How can a small protein cover a surface where oily leucines and isoleucines lie among polar side chains that need hydrogen-bond partners? That is the problem posed by this largely helical site on a core-binding (CB) domain-containing protein from Bacillaceae.

Target sequence: MVRKYKTDPGYVTIPEANDIVRRMLRIVDKDDKTYYNKILEKAKHGAFGGKKYKKRMYQVRRKDIEQYAQELLKDQQLNLYDFEFTSNLNNVNKINNLHNIDSDTARNINSYLNYLKHFEIITEEAFQHGKRNLILLLELNKLAVNHHNSL

The 86-residue minibinder meets it with two helices and starts as: SYRKQLEYMLKVLKENYIYLKEIIKSIKKHIKKIEKENDDEDDDEKKKKNKKEIKKLKGFLGDFNEYSKIIKVYIDFLDEEIKKLD

Computed backbone of the complex, before any changes:
């Protein structure tokens, strides 16, 4: 889409800011609006150097959005191993197939756990243990590869 | 130490494997609950929504079953690796 309005130097529109966050967090759905509303509400209260450039349109500093996205990415990685990390291990090609979880399956399991907990189909305890298993499989894959290669 | 890392991971994986089986059982129980509700439901739109939910949860079961098999393989692998250290 052609950019309709020019923001101040070093600033981006809210849709552009959402795209920056979406891309850094590797959200594949280009129509995902999860962070659009969060960025907008924060900008209305002055976050990210937020200021109007049209009647109801906000702009934010690009550098502040990039920092915000980096903090979100860091939090995401602390809560669950990055599915790109799992995919990169598969691409190294010397990892025993017994050690690899398919990246689509791992992403799906994470999503399913969130759904099941949200609708109270599973307990909080089962939810936490399910999440921990995803992290431990990635650690086991690293450990098994290192051990096999040193023998 | 390497042995202690393997023993810790094995303990946690075995414990979590039990909860994984609990998750699978809970999904199956919830599907049966929806099926019973659907048998008594007169509203066609609610019945259609319930059928969509059942299909979604059955899809979850397929992926959880595959995941369960992978966890079991890792448990067996860790058991064997620890035996090699003895």
């Amino acid at each position: 889409m052609v950019r309709k309005y020019k923001t101040d130097p070093g600033y981006v529109t809210i849709p552009e800011a959402n795209d920056i966050v979406r891309r850094m967090l590797r959200i594949v759905d280009k129509d995902d609006k999860t962070y659009y509303n969060k960025i907008l509400e924060k900008a209305k209260h002055g976050a990210f150097g937020g200021k109007k450039y049209k009647k109801r349109m906000y702009q934010v500093r690009r550098k502040d959005i990039e920092q915000y996205a980096q903090e979100l990415l860091k939090d995401q990685q602390l809560n669950l191993y990055d599915f790109e990390f799992t995919s990169n291990l598969n691409n190294v090609n010397k990892i025993n197939n017994l050690h690899n979880i398919d990246s689509d399956t791992a992403r799906n399991i994470n999503s399913y756990l969130n759904y099941l907990k949200h609708f109270e189909i599973i307990t909080e305890e089962a939810f936490q243990h399910g999440k921990r298993n995803l992290i431990l499989l990635l650690e086991l894959n690293k450990l098994a590869v290192n051990h096999h290669n040193s023998l | 130490s390497y042995r202690k890392q393997l023993e810790y991971m094995l303990k946690v994986l075995k414990e979590n494997y039990i909860y994984l089986k609990e998750i699978i059982k809970s999904i199956k129980k919830h599907i049966k609950k929806i099926e019973k509700e659907n048998d008594d439901e007169d509203d066609d739109e609610k019945k259609k929504k319930n059928k969509k939910e059942i299909k979604k949860l059955k899809g979850f079961l397929g992926d959880f079953n595959e995941y369960s098999k992978i966890i079991k393989v890792y448990i067996d692998f860790l058991d064997e690796e620890i035996k090699k250290l003895d």

All structures and outcomes here are a model's predictions, unverified by experiment. Each candidate is made from, and compared with, the parent sequence, meaning the best design so far. Only improvements are carried forward.

## Candidate 1

On binder helix 2, E53 hydrogen-bonds to target Y115, and F64 nestles among target I109, Y112, L113 and L116. Does E53→R/F64→I compromise predicted binding?

Result: Yes, severely. The binder can no longer be placed reliably, so contacts cannot explain the loss or single out either edit.

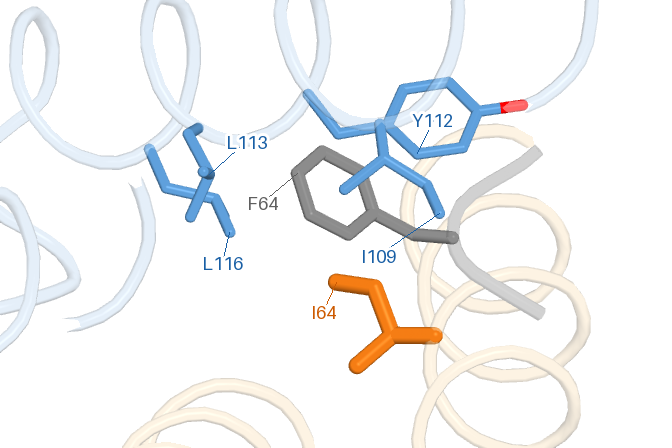
F64→I beside target I109, Y112, L113 and L116, with the old side chain gray, the new one orange and target residues blue. Each close-up shows one of several predicted models, with close polar atoms joined by dashes; the text counts only contacts that most of the models share.

## Candidate 2

V73, on helix 2, rests against target L98. Does V73→G send predicted binding up, down or leave it flat?

Result: Up, and G73 enters the parent sequence. Glycine only grazes L98, but the binder shifts, bringing its Y2 to target V92 and its Q5 to target N88 and N91, while M9 and V12 lose contacts. Removing the side chain may allow a better overall fit.

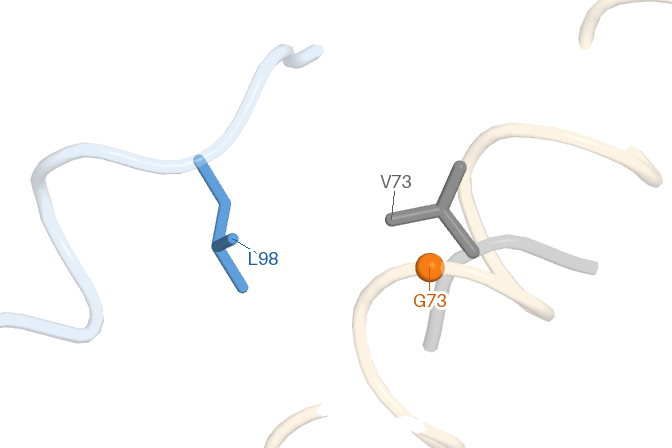
V73→G beside target L98.

## Candidate 3

Binder F64 sits in its hydrophobic patch, while Y74, further along helix 2, meets target I95, L98, N100, L137 and L140. Is F64→Y/Y74→R predicted to bind more strongly?

Result: No, far more weakly. Y64 loses target L113, R74 only skims the surface, and the binder shifts. Both edits put polarity near oily residues, so either could be responsible.

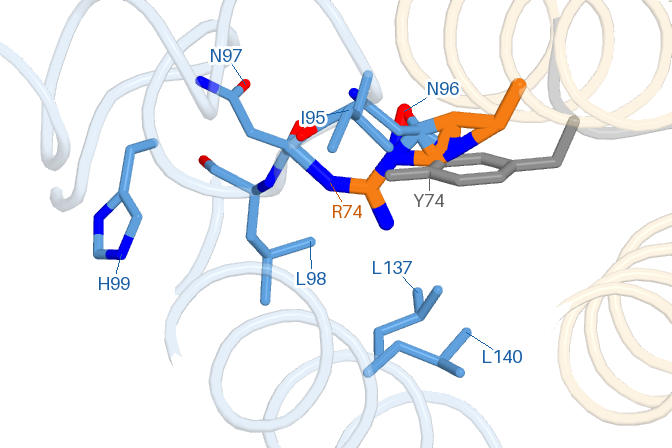
Y74→R with target I95, N96, L98, L137 and L140.

## Candidate 4

On helix 1, Y2 contacts target N91 and V92, and S26 brushes target I121 and I122. Does Y2→L/S26→W sacrifice modelled binding strength?

Result: Yes, a great deal. No dependable arrangement of the complex emerges, leaving the cause unresolved.

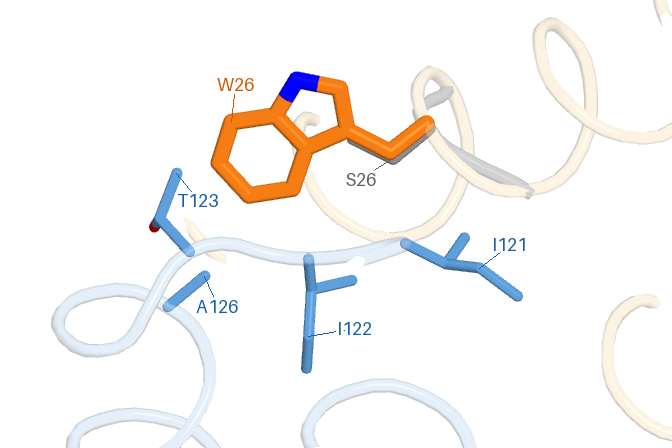
S26→W laid onto the parent's pose, near target I121, I122, T123 and A126.

## Candidate 5

F77, on helix 2, lies against target V92, K94, I95 and L98. Suppose we introduce F77→W: what happens to predicted binding?

Result: It decreases sharply. Tryptophan keeps L98, hydrogen-bonds to target N96 and reaches L140 and A144, but leaves V92, K94 and I95. Helix 1 also changes partners. The larger ring probably fits the original niche poorly, and new contacts do not compensate.

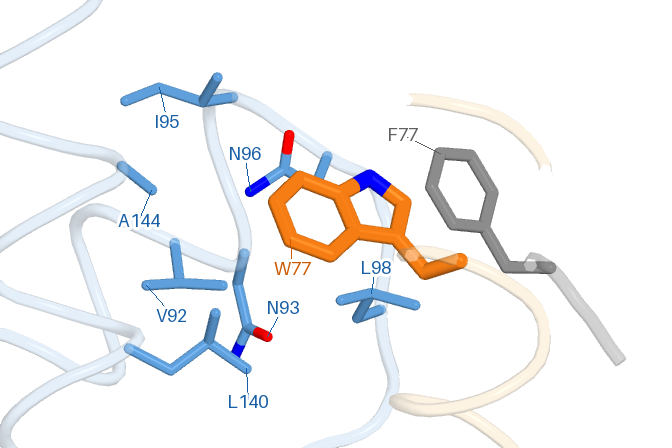
F77→W among target V92, I95, N96, L98, L140 and A144.

## Candidate 6

Binder S26 lightly touches target I121 and I122, as L78 on helix 2 does target V92 and I95. If we make S26→H/L78→I, do we lose predicted affinity?

Result: Yes, it falls steeply. H26 stays marginal and I78 has no lasting contact. The binder shifts, and its Y2 and Q5 lose contacts, suggesting that even peripheral residues influence how it sits.

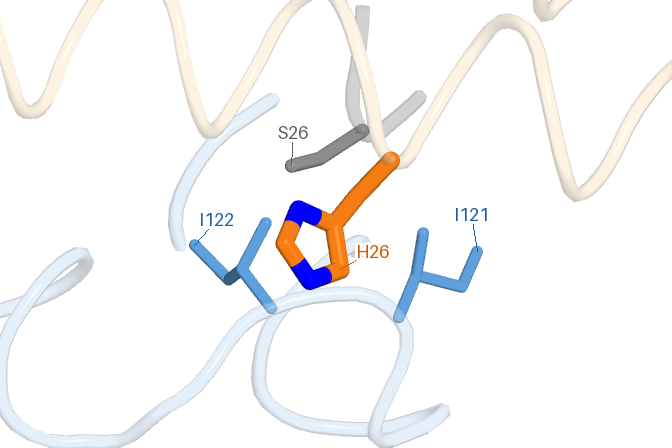
S26→H beside target I121 and I122.

## Candidate 7

On helix 1, Q5 touches target N88 and hydrogen-bonds to N91, while E15 leans on target H129. Does Q5→Y/E15→R compromise computed binding?

Result: Yes, heavily. Y5 meets target E84 instead, R15 scarcely reaches H129, and binder Y8 loses its hydrogen bond to target D82. Disrupted polar pairing is a plausible cause, though neither edit is isolated.

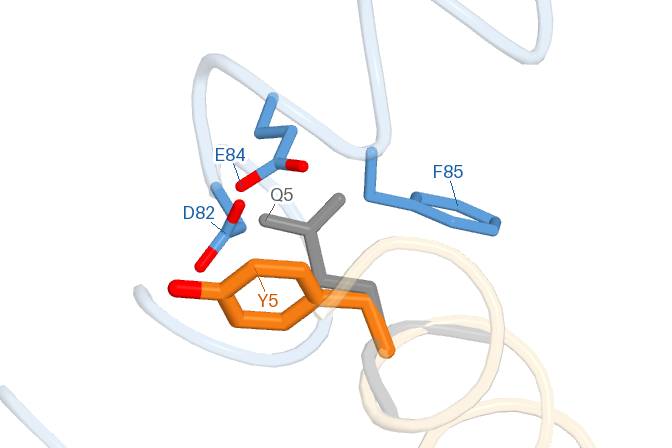
Q5→Y near target D82, E84 and F85, with the parent laid onto the new pose.

## Candidate 8

On helix 2, E66 grazes target H99, and I71 presses against target N133 and L137. Up, down or flat: how does E66→F/I71→T affect predicted binding?

Result: Up, and both edits join G73 in the parent sequence. F66 settles on target T105, T71 hydrogen-bonds to N133, and the start of helix 1 finds new partners. The ring may add buried surface while the hydroxyl satisfies an amide, but their contributions cannot be separated.

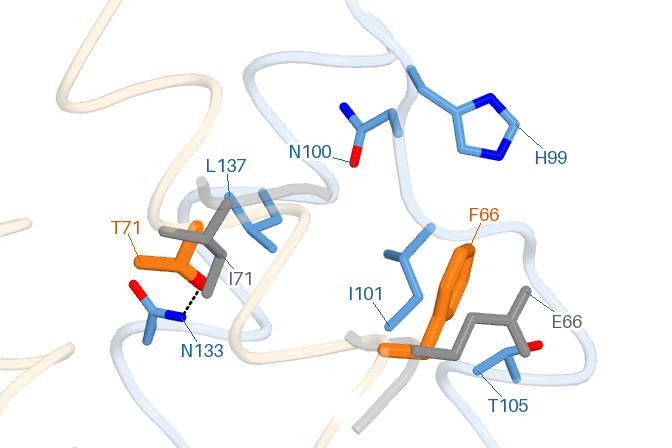
E66→F/I71→T with target H99, T105, N133 and L137.

## Candidate 9

N16, on helix 1, also hydrogen-bonds to target N133. Is N16→S predicted to bind more strongly?

Result: No, it appears to bind more weakly. Serine still touches N133 but loses the hydrogen bond, and binder E15 loses its bond to target H129. Polarity alone seems insufficient here, with serine probably too short.

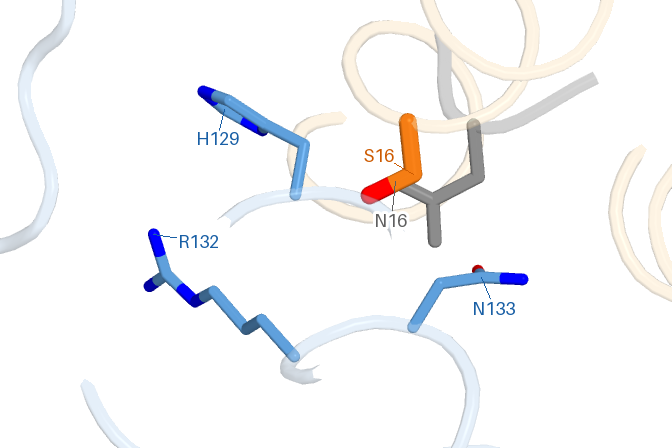
N16→S beside target H129, R132 and N133.

## Candidate 10

On helix 2, Y67 contacts target I101, I109, N133, L134 and L137, hydrogen-bonding to N133 and the backbone of G130 and L134. Binder I70 meets target H99, N100 and L137. Does Y67→M/I70→V sacrifice predicted strength?

Result: No, it is roughly preserved, and the parent sequence stays. M67 keeps the packing without the hydrogen bonds, and V70 adds target I101. Filling the space at 67 may matter more than those bonds.

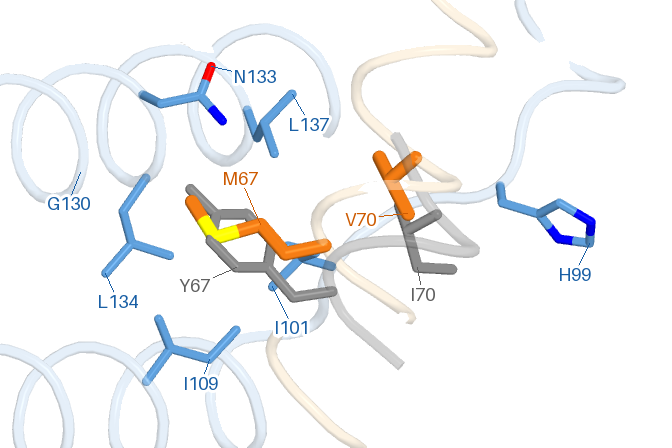
Y67→M/I70→V among target H99, I101, I109, N133, L134 and L137.

## Candidate 11

Binder Y74 now covers target L98, N100, L137 and L140 and hydrogen-bonds to N100. What happens to modelled binding if we introduce Y74→R alone?

Result: It decreases. Arginine keeps the N100 bond and L137 but gives up L98 and L140. Its charged tip is probably a poor match for these leucines.

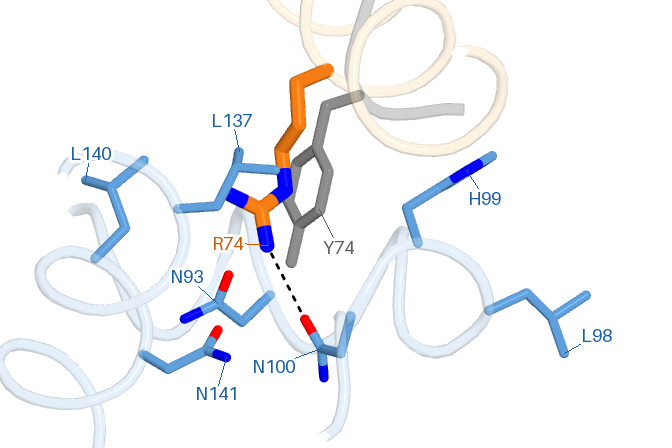
Y74→R with target L98, N100, L137 and L140.

## Candidate 12

L20, on helix 1, just reaches target G130 and N133, both hydrogen-bond partners of binder Y67. If we make L20→V/Y67→M, do we lose predicted affinity?

Result: No, it stays about level. V20 remains peripheral, M67 lies against target I109, L134 and L137, and binder E15 gains a salt bridge to target R132. Flexible, oily methionine again seems an adequate substitute.

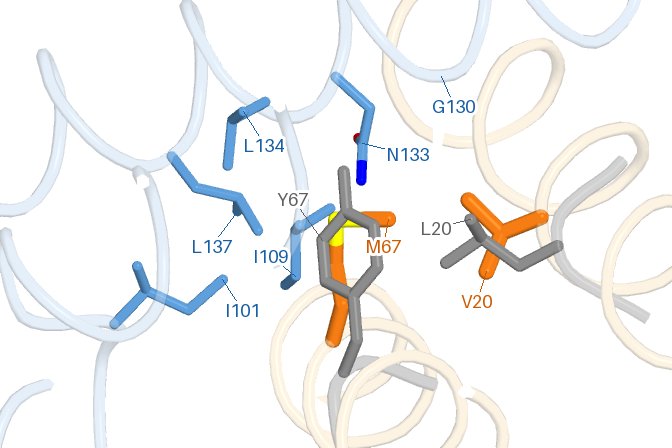
L20→V/Y67→M near target I109, G130, N133, L134 and L137.

## Candidate 13

M9, on helix 1, spans target F85 and L140. Does M9→I compromise predicted binding?

Result: No, it about matches the parent sequence. The shorter isoleucine keeps only F85, while binder V12 picks up target L136, perhaps offsetting the loss.

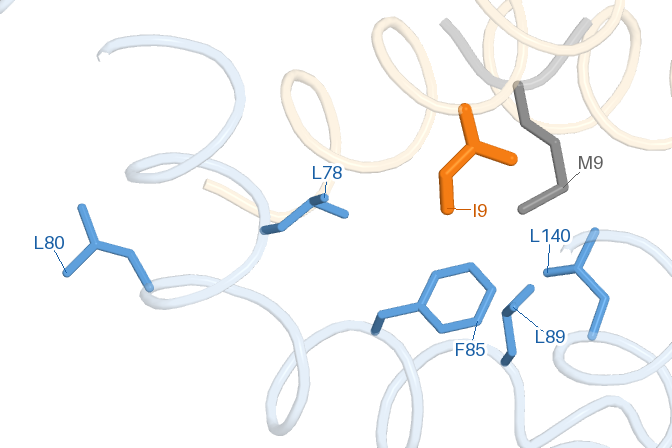
M9→I among target L78, L80, F85, L89 and L140.

## Candidate 14

Binder E53 hydrogen-bonds to target Y115, and binder Y67 fills the space between target I101, I109, L134 and L137. With E53→W/Y67→W, is predicted binding up, down or flat?

Result: Far down. W53 trades the hydrogen bond for contact with target F119. W67 keeps its packing and adds target L113 and G130 but forms no hydrogen bonds, and binder E15 leaves target H129. Bulk at either position may disturb the fit.

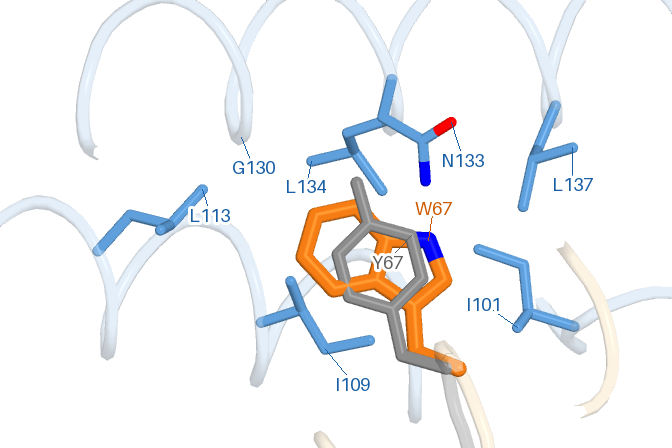
Y67→W among target I101, I109, L113, G130, N133, L134 and L137.

## Candidate 15

Binder Q5 now rests on target F85 and hydrogen-bonds to that residue's backbone and to target D82. Is Q5→K predicted to bind more strongly?

Result: No, it appears comparable. Lysine keeps the F85 packing, forms a salt bridge with D82 and bonds to the backbone of target N79. One set of polar interactions apparently replaces another of similar worth.

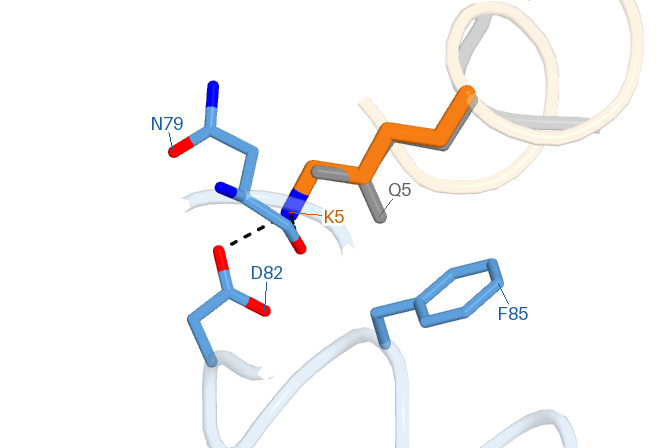
Q5→K near target N79, D82 and F85, with the parent laid onto the new pose.

## Candidate 16

Binder L20 brushes target G130 and N133, and binder Y74 lies across target L98, N100, L137 and L140. Does L20→V/Y74→N sacrifice computed binding strength?

Result: No, it is about the same. V20 hardly engages, while N74 touches target H99 and L140 and bonds to the H99 backbone. A ring thus seems dispensable at 74. Unlike arginine, asparagine is neutral and keeps L140, which may explain the difference.

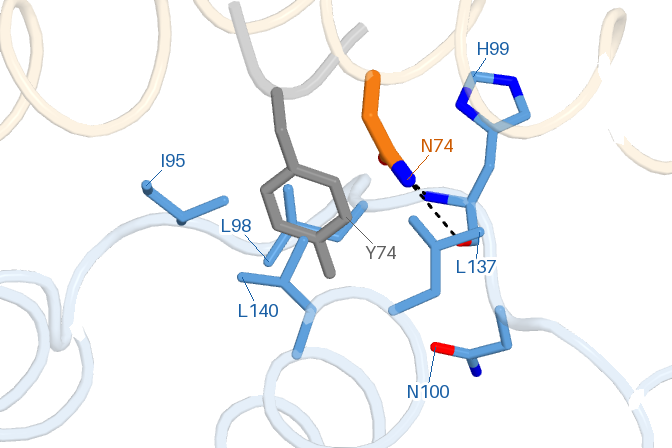
Y74→N with target L98, H99, N100, L137 and L140.

## Candidate 17

E22, on helix 1, skims target T123 and A126, and K84, on helix 2, sits near the like-charged target K94. Suppose we introduce E22→D/K84→R: what happens to predicted binding?

Result: It stays about the same. Neither new residue holds a steady contact, so these positions probably contribute little.

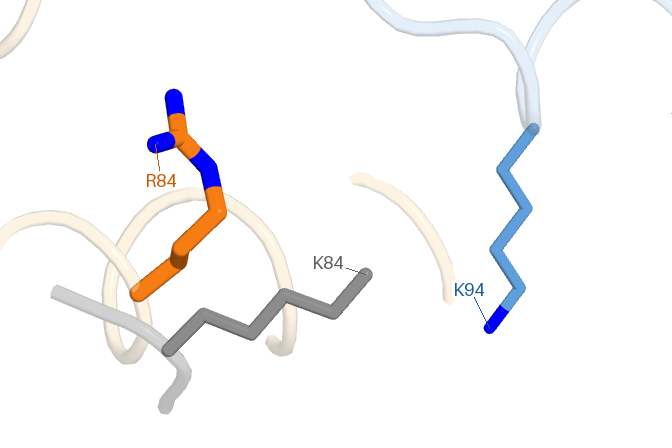
K84→R and target K94.

## What the predictions favor

The best design carries V73→G/E66→F/I71→T and is predicted to bind far better than the start: SYRKQLEYMLKVLKENYIYLKEIIKSIKKHIKKIEKENDDEDDDEKKKKNKKEIKKLKGFLGDFNFYSKITKGYIDFLDEEIKKLD

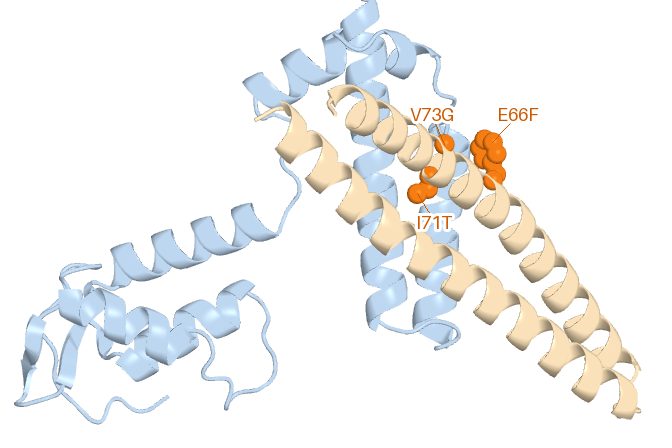
The final complex, with the target pale blue, the binder pale orange and side chains that differ from the start as orange spheres.

On binder helix 2, the predictions favor a hydrophobic face: F60 and F64 against target Y112 and L116, tyrosine or methionine at 67 against target I109, L134 and L137, and F77 against target V92, I95 and L98. They also favor glycine at 73, and F66 together with T71. Position 74 suits tyrosine and, alongside L20→V, tolerates neutral asparagine.

Polar partners need suitable reach. Binder N16 and T71 both hydrogen-bond to target N133, binder E15 and Y19 engage target H129 and E125, and either glutamine or lysine at binder position 5 serves target D82.

The clearest things to avoid in the binder are tryptophan at 77, arginine at 74 and serine at 16. Paired edits involving positions 26, 53 or 64, as well as Q5→Y/E15→R, also fare poorly, so the predictions favor leaving these alone, although the blame within each pair remains uncertain.